The target was an N-acetyltransferase domain-containing protein from Erysipelotrichales.

Target sequence: MKLCFKNMDKKDLDKAAKLFQVAFQQAPWNENWTYQQSFERLSEIMSTHSSIGYVIYDNELLIGMLLGRVLPYLDDYELIIEEVCIAQGYQGQNLGSRLLDYTKQQCLQKNITHISLNTIRGFLSDVFYQKNGFYEKTDIVCMGCQLEGE

Starting binder: DYVAIRPIRPNATKERIKQIRKSGLEIVAEELKKGADKDELLAYLEALKRSGDPEIIEGAKKLVEEVRKR

Folding the sequences together gives this model.
């Protein structure tokens, strides 16, 4: 298995959207993503100059991706991770952790000193991120407001 | 990593998150039948017990008993 970790760019977008669609249609997510919806979401995130992404290839097959936005904060930069997924046939091989390690190393080279994301409290992903050095920020709430209608 | 690892969107509803957690219980049960590592399964189940949802917590407790019998 020849795995290549590299920067994500627009050439990867088609394959990344297909990976995203399949990954999140499956359990535990069971989301009804079309290819077009997947492509639009990833393309929108990548459309900013501040976006950062990384991919894993097994030869010509894109099997992993991480995509987020970099924002300045005081004297530093922070990465806000928006999407992460690994192809189902490649799960259980620590590739998610290796992708995060690659991301951390790339961030350190760019004066990005903090990485954040939202995940489900009390769920399997919680175990994964805690194992990879993430911690819950218990003093912060995530608040939402439904606008007009349903 | 037995699941797609993913940030969740702030617009996810309580019902959506509950369904994801139920699907997570099913994944742990299936992985138990496949002989997955007991310590890893127990870690997943302990996280699910911290969900704050009585139905999910009860399902996780039952699976802890099944893992410990192996």
């Amino acid at each position: 298995m020849k795995l290549c970790f590299k920067n994500m760019d627009k050439k990867d977008l088609d394959k990344a959207a297909k990976l995203f669609q399949v990954a999140f249609q499956q359990a535990p997510w069971n989301e009804n993503w079309t290819y077009q919806q997947s492509f639009e979401r990833l393309s929108e995130i990548m459309s900013t100059h501040s976006s950062i992404g990384y991919v894993i290839y097994d030869n010509e097959l894109l099997i992993g991706m991480l995509l987020g936005r970099v924002l300045p904060y005081l004297d530093d930069y922070e990465l806000i991770i928006e999407e992460v997924c690994i192809a189902q046939g490649y799960q259980g091989q620590n590739l998610g952790s290796r992708l995060l390690d690659y991301t951390k190393q790339q961030c350190l080279q760019k004066n990005i000193t903090h990485i954040s994301l939202n995940t489900i409290r009390g769920f399997l992903s919680d175990v994964f991120y805690q194992k990879n050095g993430f911690y819950e920020k218990t003093d912060i709430v995530c608040m939402g407001c439904q606008l007009e209608g349903e | 990593d037995y699941v797609a690892i993913r940030p969740i969107r702030p617009n996810a509803t309580k019902e959506r998150i509950k369904q994801i957690r139920k699907s997570g219980l099913e994944i742990v049960a299936e992985e138990l039948k496949k002989g997955a590592d007991k310590d890893e399964l127990l870690a997943y189940l302990e996280a699910l017990k911290r969900s704050g949802d009585p139905e999910i917590i009860e399902g996780a407790k039952k699976l802890v008993e099944e893992v410990r019998k192996r």

All structures and binding outcomes here were predicted from modeled interfaces, not measured.

## Mutant 1

The binder received phenylalanine in place of Tyr2, tyrosine in place of Arg9, and proline in place of both Ile17 and Arg50. Arg9 had formed salt bridges with target Glu82 and Glu83, and Arg50 with target Asp126. Tyr2 had grazed target Gln91, and Ile17 target Ile120.

The mutant scored far below the starting design and could not be placed reliably on the target. Prolines in two helices and the removal of favorable charges were both plausible causes.

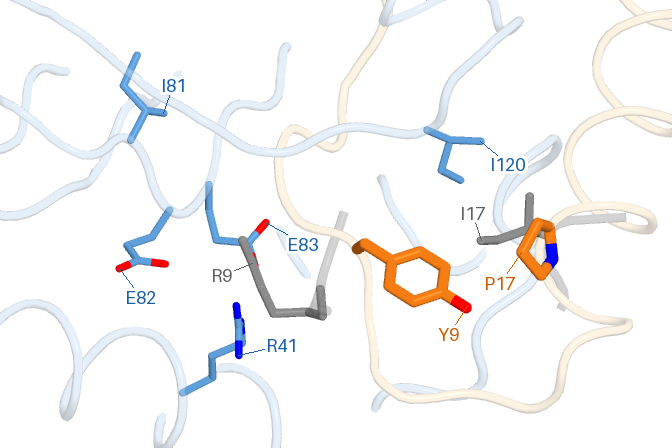
Tyrosine in place of Arg9 and proline in place of Ile17, with old side chains gray, new ones orange, and target residues, including Glu82, Glu83 and Ile120, blue. Throughout, dashed lines are the polar contacts of just the one model drawn; a bond that most other predictions lack is treated as absent in the text.

## Mutant 2

This mutant had isoleucine in place of Val3, glutamine in place of Arg16, alanine in place of Ser23 and leucine in place of Gly24. Arg16 had bonded to target Glu31 and the Trp29 backbone, while the others lay by target Pro28.

The predicted loss was large. Leu24 reached target Phe123 and Leu124, Ile3 shifted to target Gln88, and Ala23 kept its contact. Gln16 had no lasting partner, which may have outweighed the added packing.

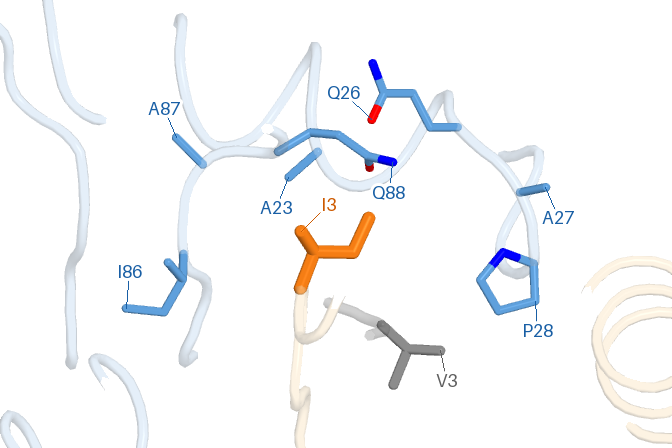
Isoleucine in place of Val3, with target Ala27, Pro28, Ile86 and Gln88.

## Mutant 3

Tyrosine went in place of Arg16, the salt-bridge partner of target Glu31, and isoleucine in place of Leu48, which had rested on target Phe123 and Leu124.

Predicted binding was reduced. Tyr16 hydrogen-bonded to target Glu31 but supplied neither the charge nor the bond to target Trp29, and Ile48 reached only target Leu124. Either mutation could have been responsible.

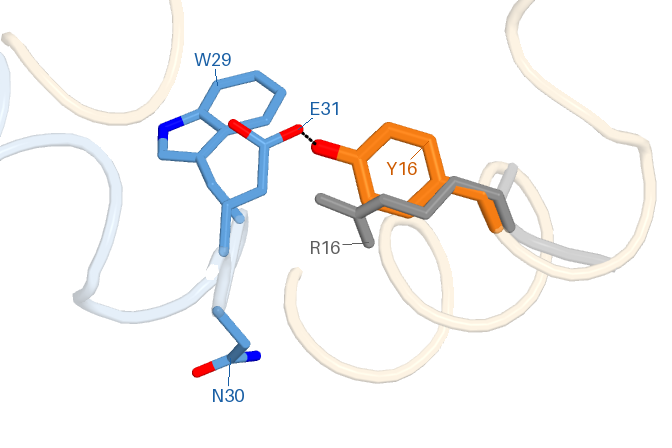
Tyrosine in place of Arg16, with target Trp29, Asn30 and Glu31.

## Mutant 4

The binder's N-terminal loop took aspartate in place of Tyr2 and arginine in place of Val3. Tyr2 had only brushed target Gln91, whereas Val3 had lain against target Pro28 and Leu124.

The pair was predicted to be advantageous, and this mutant became the running best. Asp2 met target Ile86 and Gln91 and hydrogen-bonded to the backbone of target Leu95 and Gly96. Arg3 kept target Pro28 and bonded through its own backbone to target Trp29. Carboxylates suit exposed backbone NH groups, so polar anchoring probably helped, though neither mutation was tested alone.

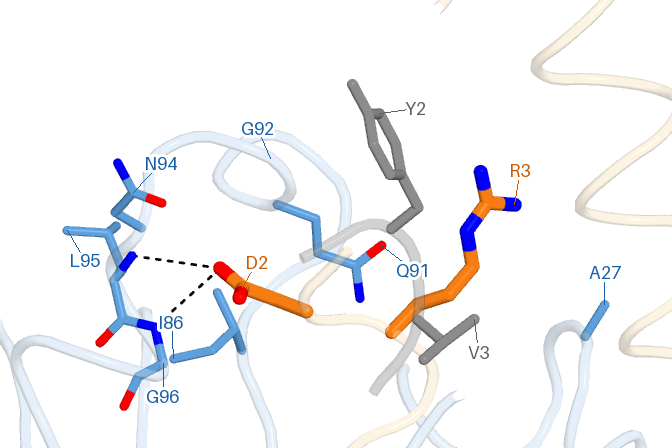
Aspartate in place of Tyr2 and arginine in place of Val3, with the old binder overlaid on the new pose near target Ile86, Gln91, Leu95 and Gly96.

## Mutant 5

The mutations were methionine in place of Ala4, leucine in place of Ile5, asparagine in place of Ala47 and arginine in place of Ser51. Ala4 had touched target Phe123 and Leu124, and Ile5 target Val84 and Phe128. The others had skimmed the area around target Gly122.

This was expected to be a much weaker binder than the running best. Met4 added target Pro28, Leu5 kept its partners, Asn47 stayed peripheral and Arg51 paired with target Asp126. Binder Arg3, Pro7 and Ala43 lost some packing, but the contacts did not explain so large a drop.

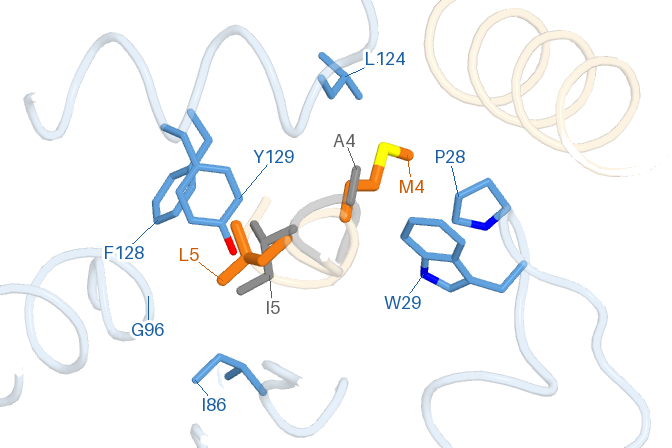
Leucine in place of Ile5 and methionine in place of Ala4, with target Pro28, Leu124, Phe128 and Tyr129.

## Mutant 6

Glycine was put in place of Ala4, asparagine in place of Arg16, glutamate in place of Ala43 and phenylalanine in place of Tyr44. Ala4 had contacted target Phe123 and Leu124, Arg16 target Trp29 and Glu31, and both of the others target Val127.

The combination was predicted to be damaging. Glu43 gained a salt bridge to target Lys131 and Phe44 packed as before, but Gly4 made only glancing contacts and Asn16 disengaged. Losing the arginine's bonds was a likely cost.

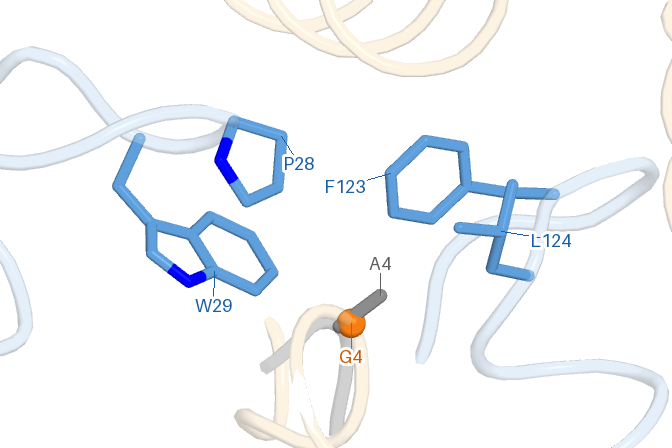
Glycine in place of Ala4, with target Pro28, Trp29, Phe123 and Leu124.

## Mutant 7

This mutant carried glutamate in place of Arg3, leucine in place of Ile5, lysine in place of Tyr44 and methionine in place of Leu48. On the target, the old residues had respectively covered Pro28, Val84 and Phe128, Leu124 and Val127, and Phe123 and Leu124.

It scored below the running best. Leu5 held its contacts, but Glu3 left target Pro28, Lys44 left target Val127 and Met48 left target Leu124. Thinner coverage of this hydrophobic surface probably contributed.

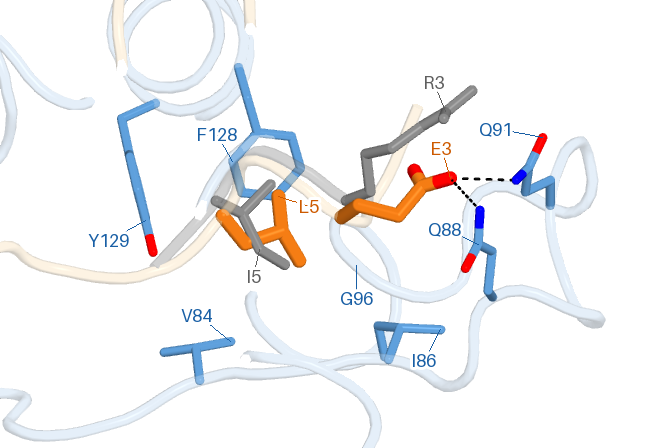
Leucine in place of Ile5 and glutamate in place of Arg3, with target Val84, Ile86, Gln88 and Phe128.

## Mutant 8

Phenylalanine stood in place of Arg9, which in the running best lay near the like-charged target Arg41. Methionine stood in place of Arg16, the partner of target Trp29 and Glu31.

The result was a predicted loss. Both new side chains hardly reached the target, so any relief from repulsion at position 9 apparently failed to repay the bonds lost at position 16.

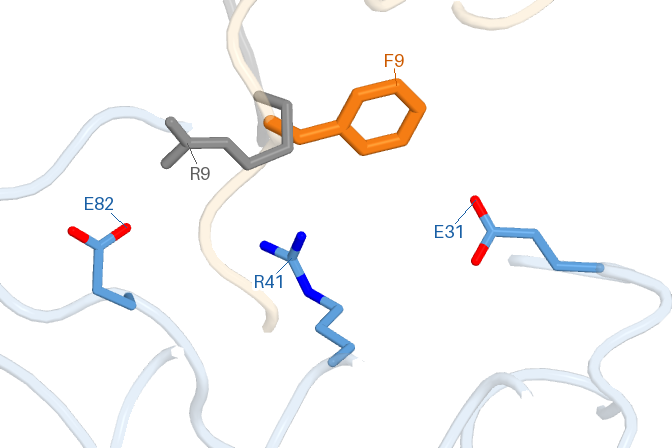
Phenylalanine in place of Arg9, with target Glu31, Arg41 and Glu82.

## Mutant 9

Methionine in place of Ile5 was combined with glycine in place of Arg16. Ile5 had sat against target Val84 and Phe128, and Arg16 had held target Trp29 and Glu31.

Predicted binding fell. Met5 extended its packing to target Ile86, Gly96 and Tyr129, while Gly16 made no stable contact. The missing salt bridge, and glycine's tendency to loosen helices, may have masked any benefit.

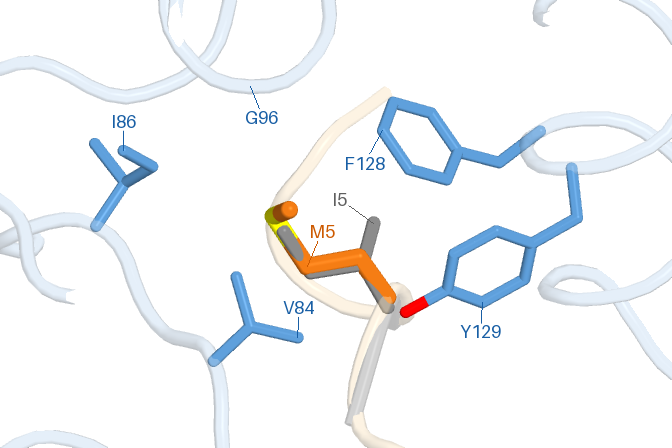
Methionine in place of Ile5, with target Val84, Ile86, Gly96, Phe128 and Tyr129.

## Mutant 10

The binder took glycine in place of Ala4, leucine in place of Arg21, phenylalanine in place of Leu48 and alanine in place of Glu58. Ala4 and Leu48 had both met target Phe123 and Leu124. Arg21 had touched target Ile120 and bonded to the target's Arg121 backbone, and Glu58 had no regular partner.

Predicted binding improved, and all four mutations joined Asp2 and Arg3 in the running best. Gly4 formed a backbone hydrogen bond with target Ser125, and Phe48 formed one with target Gly122 while retaining the old packing. Leu21 covered target Ile120 and Phe123, and Ala58 remained unengaged. Although Asp2 and Arg3 gave up some contacts, a closer fit around target Phe123 plausibly explained the gain, which could not be assigned to one mutation.

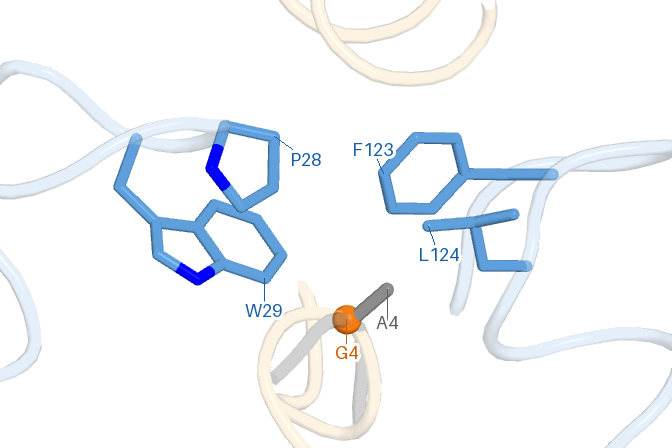
Glycine in place of Ala4, with target Pro28, Trp29, Phe123 and Leu124.

## Mutant 11

The mutations were asparagine in place of Ile8, tryptophan in place of both Ile20 and Glu40, and leucine in place of Ala47. Ile8 had lain along target Asn118, Thr119 and Ile120, and binder Ile20 against target Trp29, Ile120 and Phe123. Glu40 had grazed target Lys131, and Ala47 had touched target Gly122.

A large predicted loss followed. Trp20 added contacts, Trp40 stayed marginal and Leu47 moved to target Val127. Asn8 kept its backbone bond to target Asn118 but none of the packing, suggesting that a polar side chain suited this spot poorly.

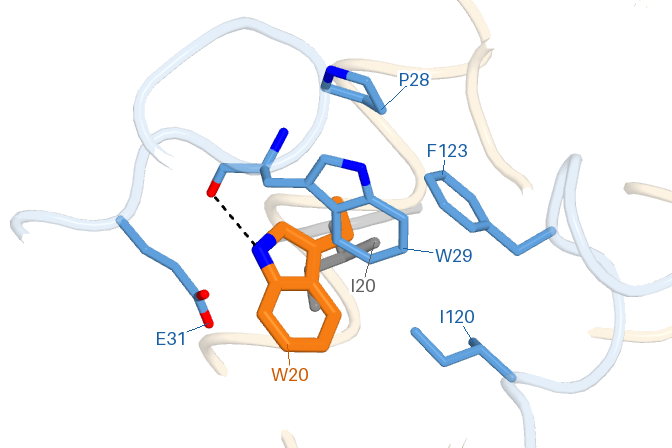
Tryptophan in place of Ile20, with target Trp29, Glu31, Ile120 and Phe123.

## Mutant 12

This mutant had glutamine in place of both Asp2 and Ala47, tyrosine in place of Arg6 and proline in place of Arg50. Asp2 had touched target Ile86, and Ala47 target Gly122. Arg6 had formed salt bridges with target Glu31 and Glu83, and Arg50 with target Asp126 and Glu136.

It scored far below the running best, and no dependable binding arrangement emerged. Removing both arginines from acidic sites, or putting proline in a helix, could have accounted for this.

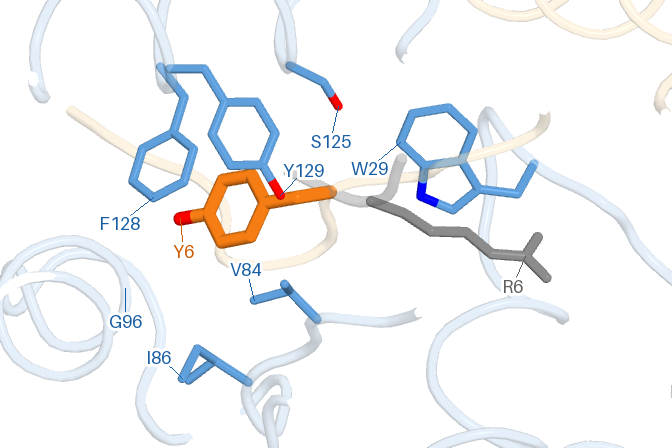
Tyrosine in place of Arg6, with target Trp29, Val84, Phe128 and Tyr129.

## Mutant 13

Alanine went in place of both Ile8, which had packed along target Asn118 to Ile120, and Lys49, which had no persistent target contact.

The pair was predicted to be severely damaging. Ala8 retained the backbone bond but packed only against target Thr119, while Ala49 stayed out of contact. The shortened side chain at position 8 was the likelier cause.

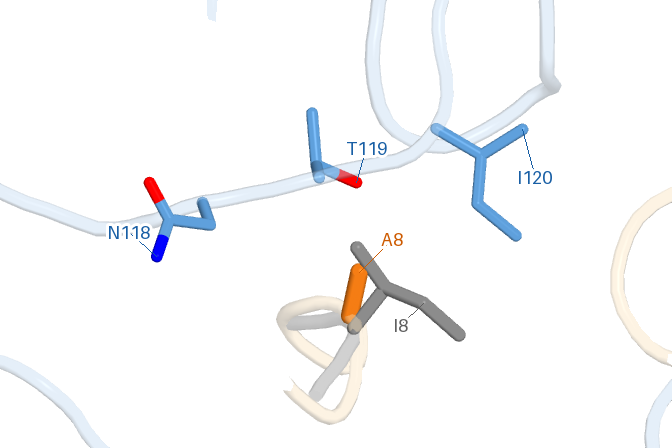
Alanine in place of Ile8, with target Asn118, Thr119 and Ile120.

## Mutant 14

Alanine in place of Ile8 was next paired with arginine in place of Leu21. Both old residues had contacted target Ile120, and Leu21 also target Phe123.

The mutant was expected to be a weaker binder. Ala8 again lost packing against target Asn118 and Ile120, a probable cost. Arg21 traded target Phe123 for a bond to the target's Arg121 backbone. Why the loss was smaller than in mutant 13 was unclear.

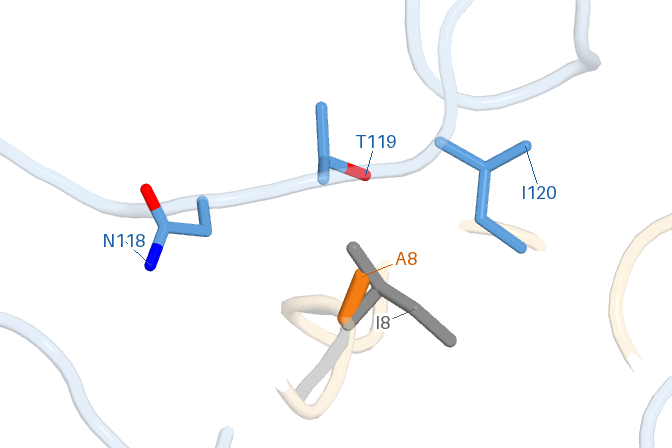
Alanine in place of Ile8, beside target Asn118, Thr119 and Ile120.

## Mutant 15

The binder received aspartate in place of Ser23, asparagine in place of Glu40, phenylalanine in place of Tyr44 and methionine in place of Arg50. Ser23 had touched target Pro28, Glu40 had brushed target Lys131, and Tyr44 had covered target Leu124 and Val127. Arg50 had paired with target Asp126 and Glu136.

Predicted binding was reduced. Asp23 added a hydrogen bond to target Asn30, and Asn40 and Phe44 behaved like their predecessors. Neutral Met50 could not form the salt bridges, which was the most apparent explanation.

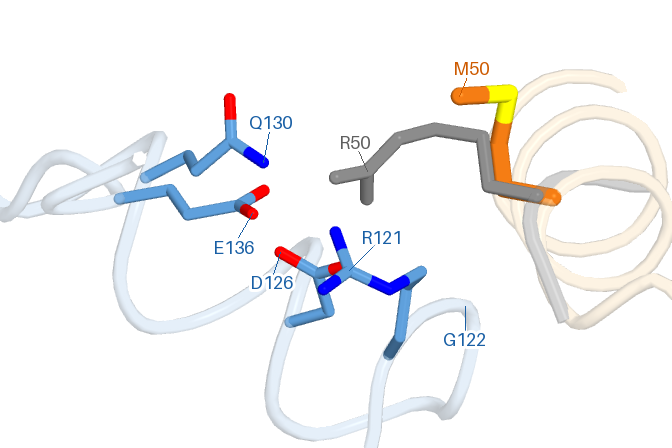
Methionine in place of Arg50, with target Arg121, Asp126 and Glu136.

## Mutant 16

Serine was put in place of Asp1, which had scarcely reached target Gln91, and arginine in place of Leu21, which had rested on target Ile120 and Phe123.

The mutations were predicted to be tolerated, with binding about unchanged, and were not carried forward. Ser1 had no lasting contact, while Arg21 kept target Ile120 and bonded to the backbone of target Arg121 and Gly122. New polar contacts may have offset some lost packing and the loss of Gly4's bond to target Ser125.

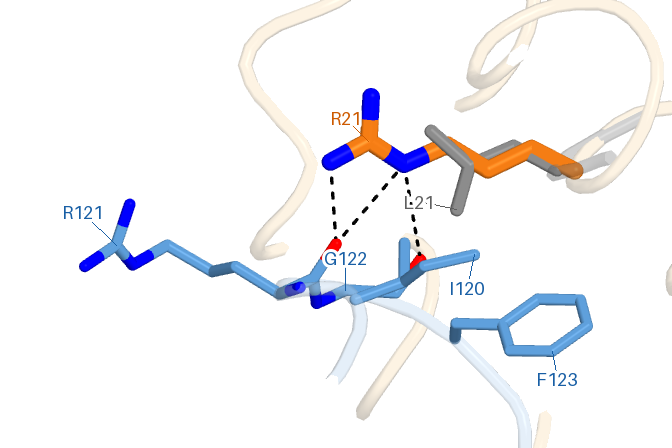
Arginine in place of Leu21, with target Ile120, Arg121, Gly122 and Phe123.

## Mutant 17

This mutant combined alanine in place of Ile8, the neighbor of target Asn118 to Ile120, with glutamine in place of Glu30, which had not engaged the target.

Predicted binding dropped sharply. Gln30 found no partner, Ala8 packed only against target Thr119, and binder Arg16 lost contacts with target Trp29 and Glu31. Losses with Ala8 in three different pairings pointed to a need for hydrophobic bulk there.

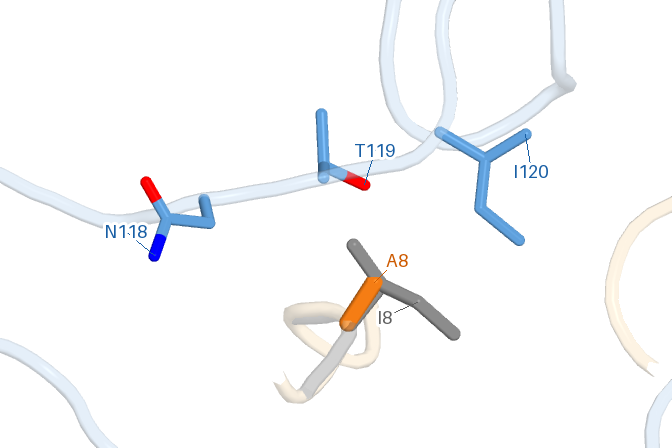
Alanine in place of Ile8, near target Asn118, Thr119 and Ile120.

## Mutant 18

Proline went in place of both Ser23, which had touched target Pro28, and Arg50, which had bridged to target Asp126 and Glu136.

This was expected to be a far weaker binder, and its position on the target was uncertain. Proline lacks the backbone NH that helices rely on, so both helices may have been disturbed, in addition to the loss of charge.

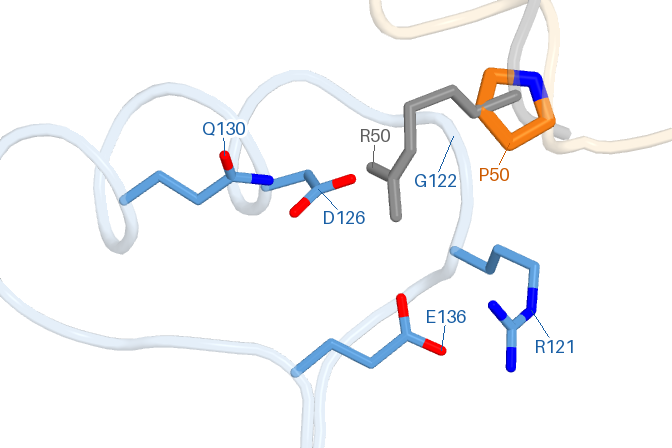
Proline in place of Arg50, with target Arg121, Asp126 and Glu136.

## Mutant 19

The mutations were tyrosine in place of Ile8, arginine in place of Ile20, serine in place of Leu21 and methionine in place of Phe48. The first three old residues had gathered around target Ile120, and the last three around target Phe123.

The predicted loss was large, with no trustworthy model of the complex. Introducing polar and charged groups probably disrupted this hydrophobic cluster.

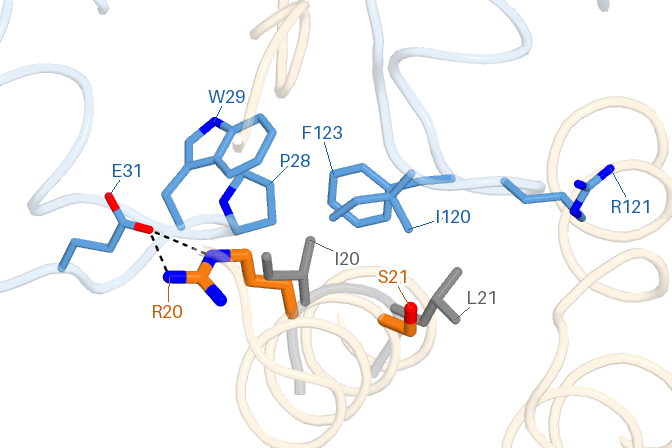
Arginine in place of Ile20 and serine in place of Leu21, with target Trp29, Ile120 and Phe123.

## The overall best

Mutant 10 was the best design and scored above the start, from which it differed by Asp2, Arg3, Gly4, Leu21, Phe48 and Ala58.

Final binder: DDRGIRPIRPNATKERIKQILKSGLEIVAEELKKGADKDELLAYLEAFKRSGDPEIIAGAKKLVEEVRKR

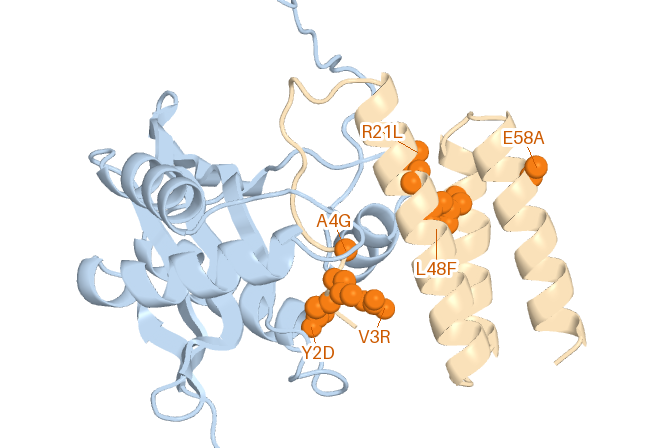
The final complex, with the target pale blue, the binder pale orange and side chains that differ from the start as orange spheres.

## What the predictions favored

The predictions favored an N-terminal binder loop held by backbone hydrogen bonds, with hydrophobic Ile5 against target Val84 and Phe128 and Ile8 along target Asn118 to Ile120. They also favored nonpolar or aromatic side chains at binder positions 20, 44 and 48, covering target Trp29, Ile120, Phe123, Leu124 and Val127. Position 21 appeared to accept either leucine or arginine.

Around that surface, the preferred designs matched target acids with binder arginines: Arg6 with Glu31 and Glu83, Arg16 with Glu31, and Arg50 with Asp126 and Glu136. Every mutant that replaced one scored lower, although all carried other mutations and Arg6 was changed only once.

The changes to avoid, by these predictions, were prolines in the helices, small or polar residues at position 8, and uncharged replacements for those arginines. Extra contacts elsewhere did not make up for losing these anchors.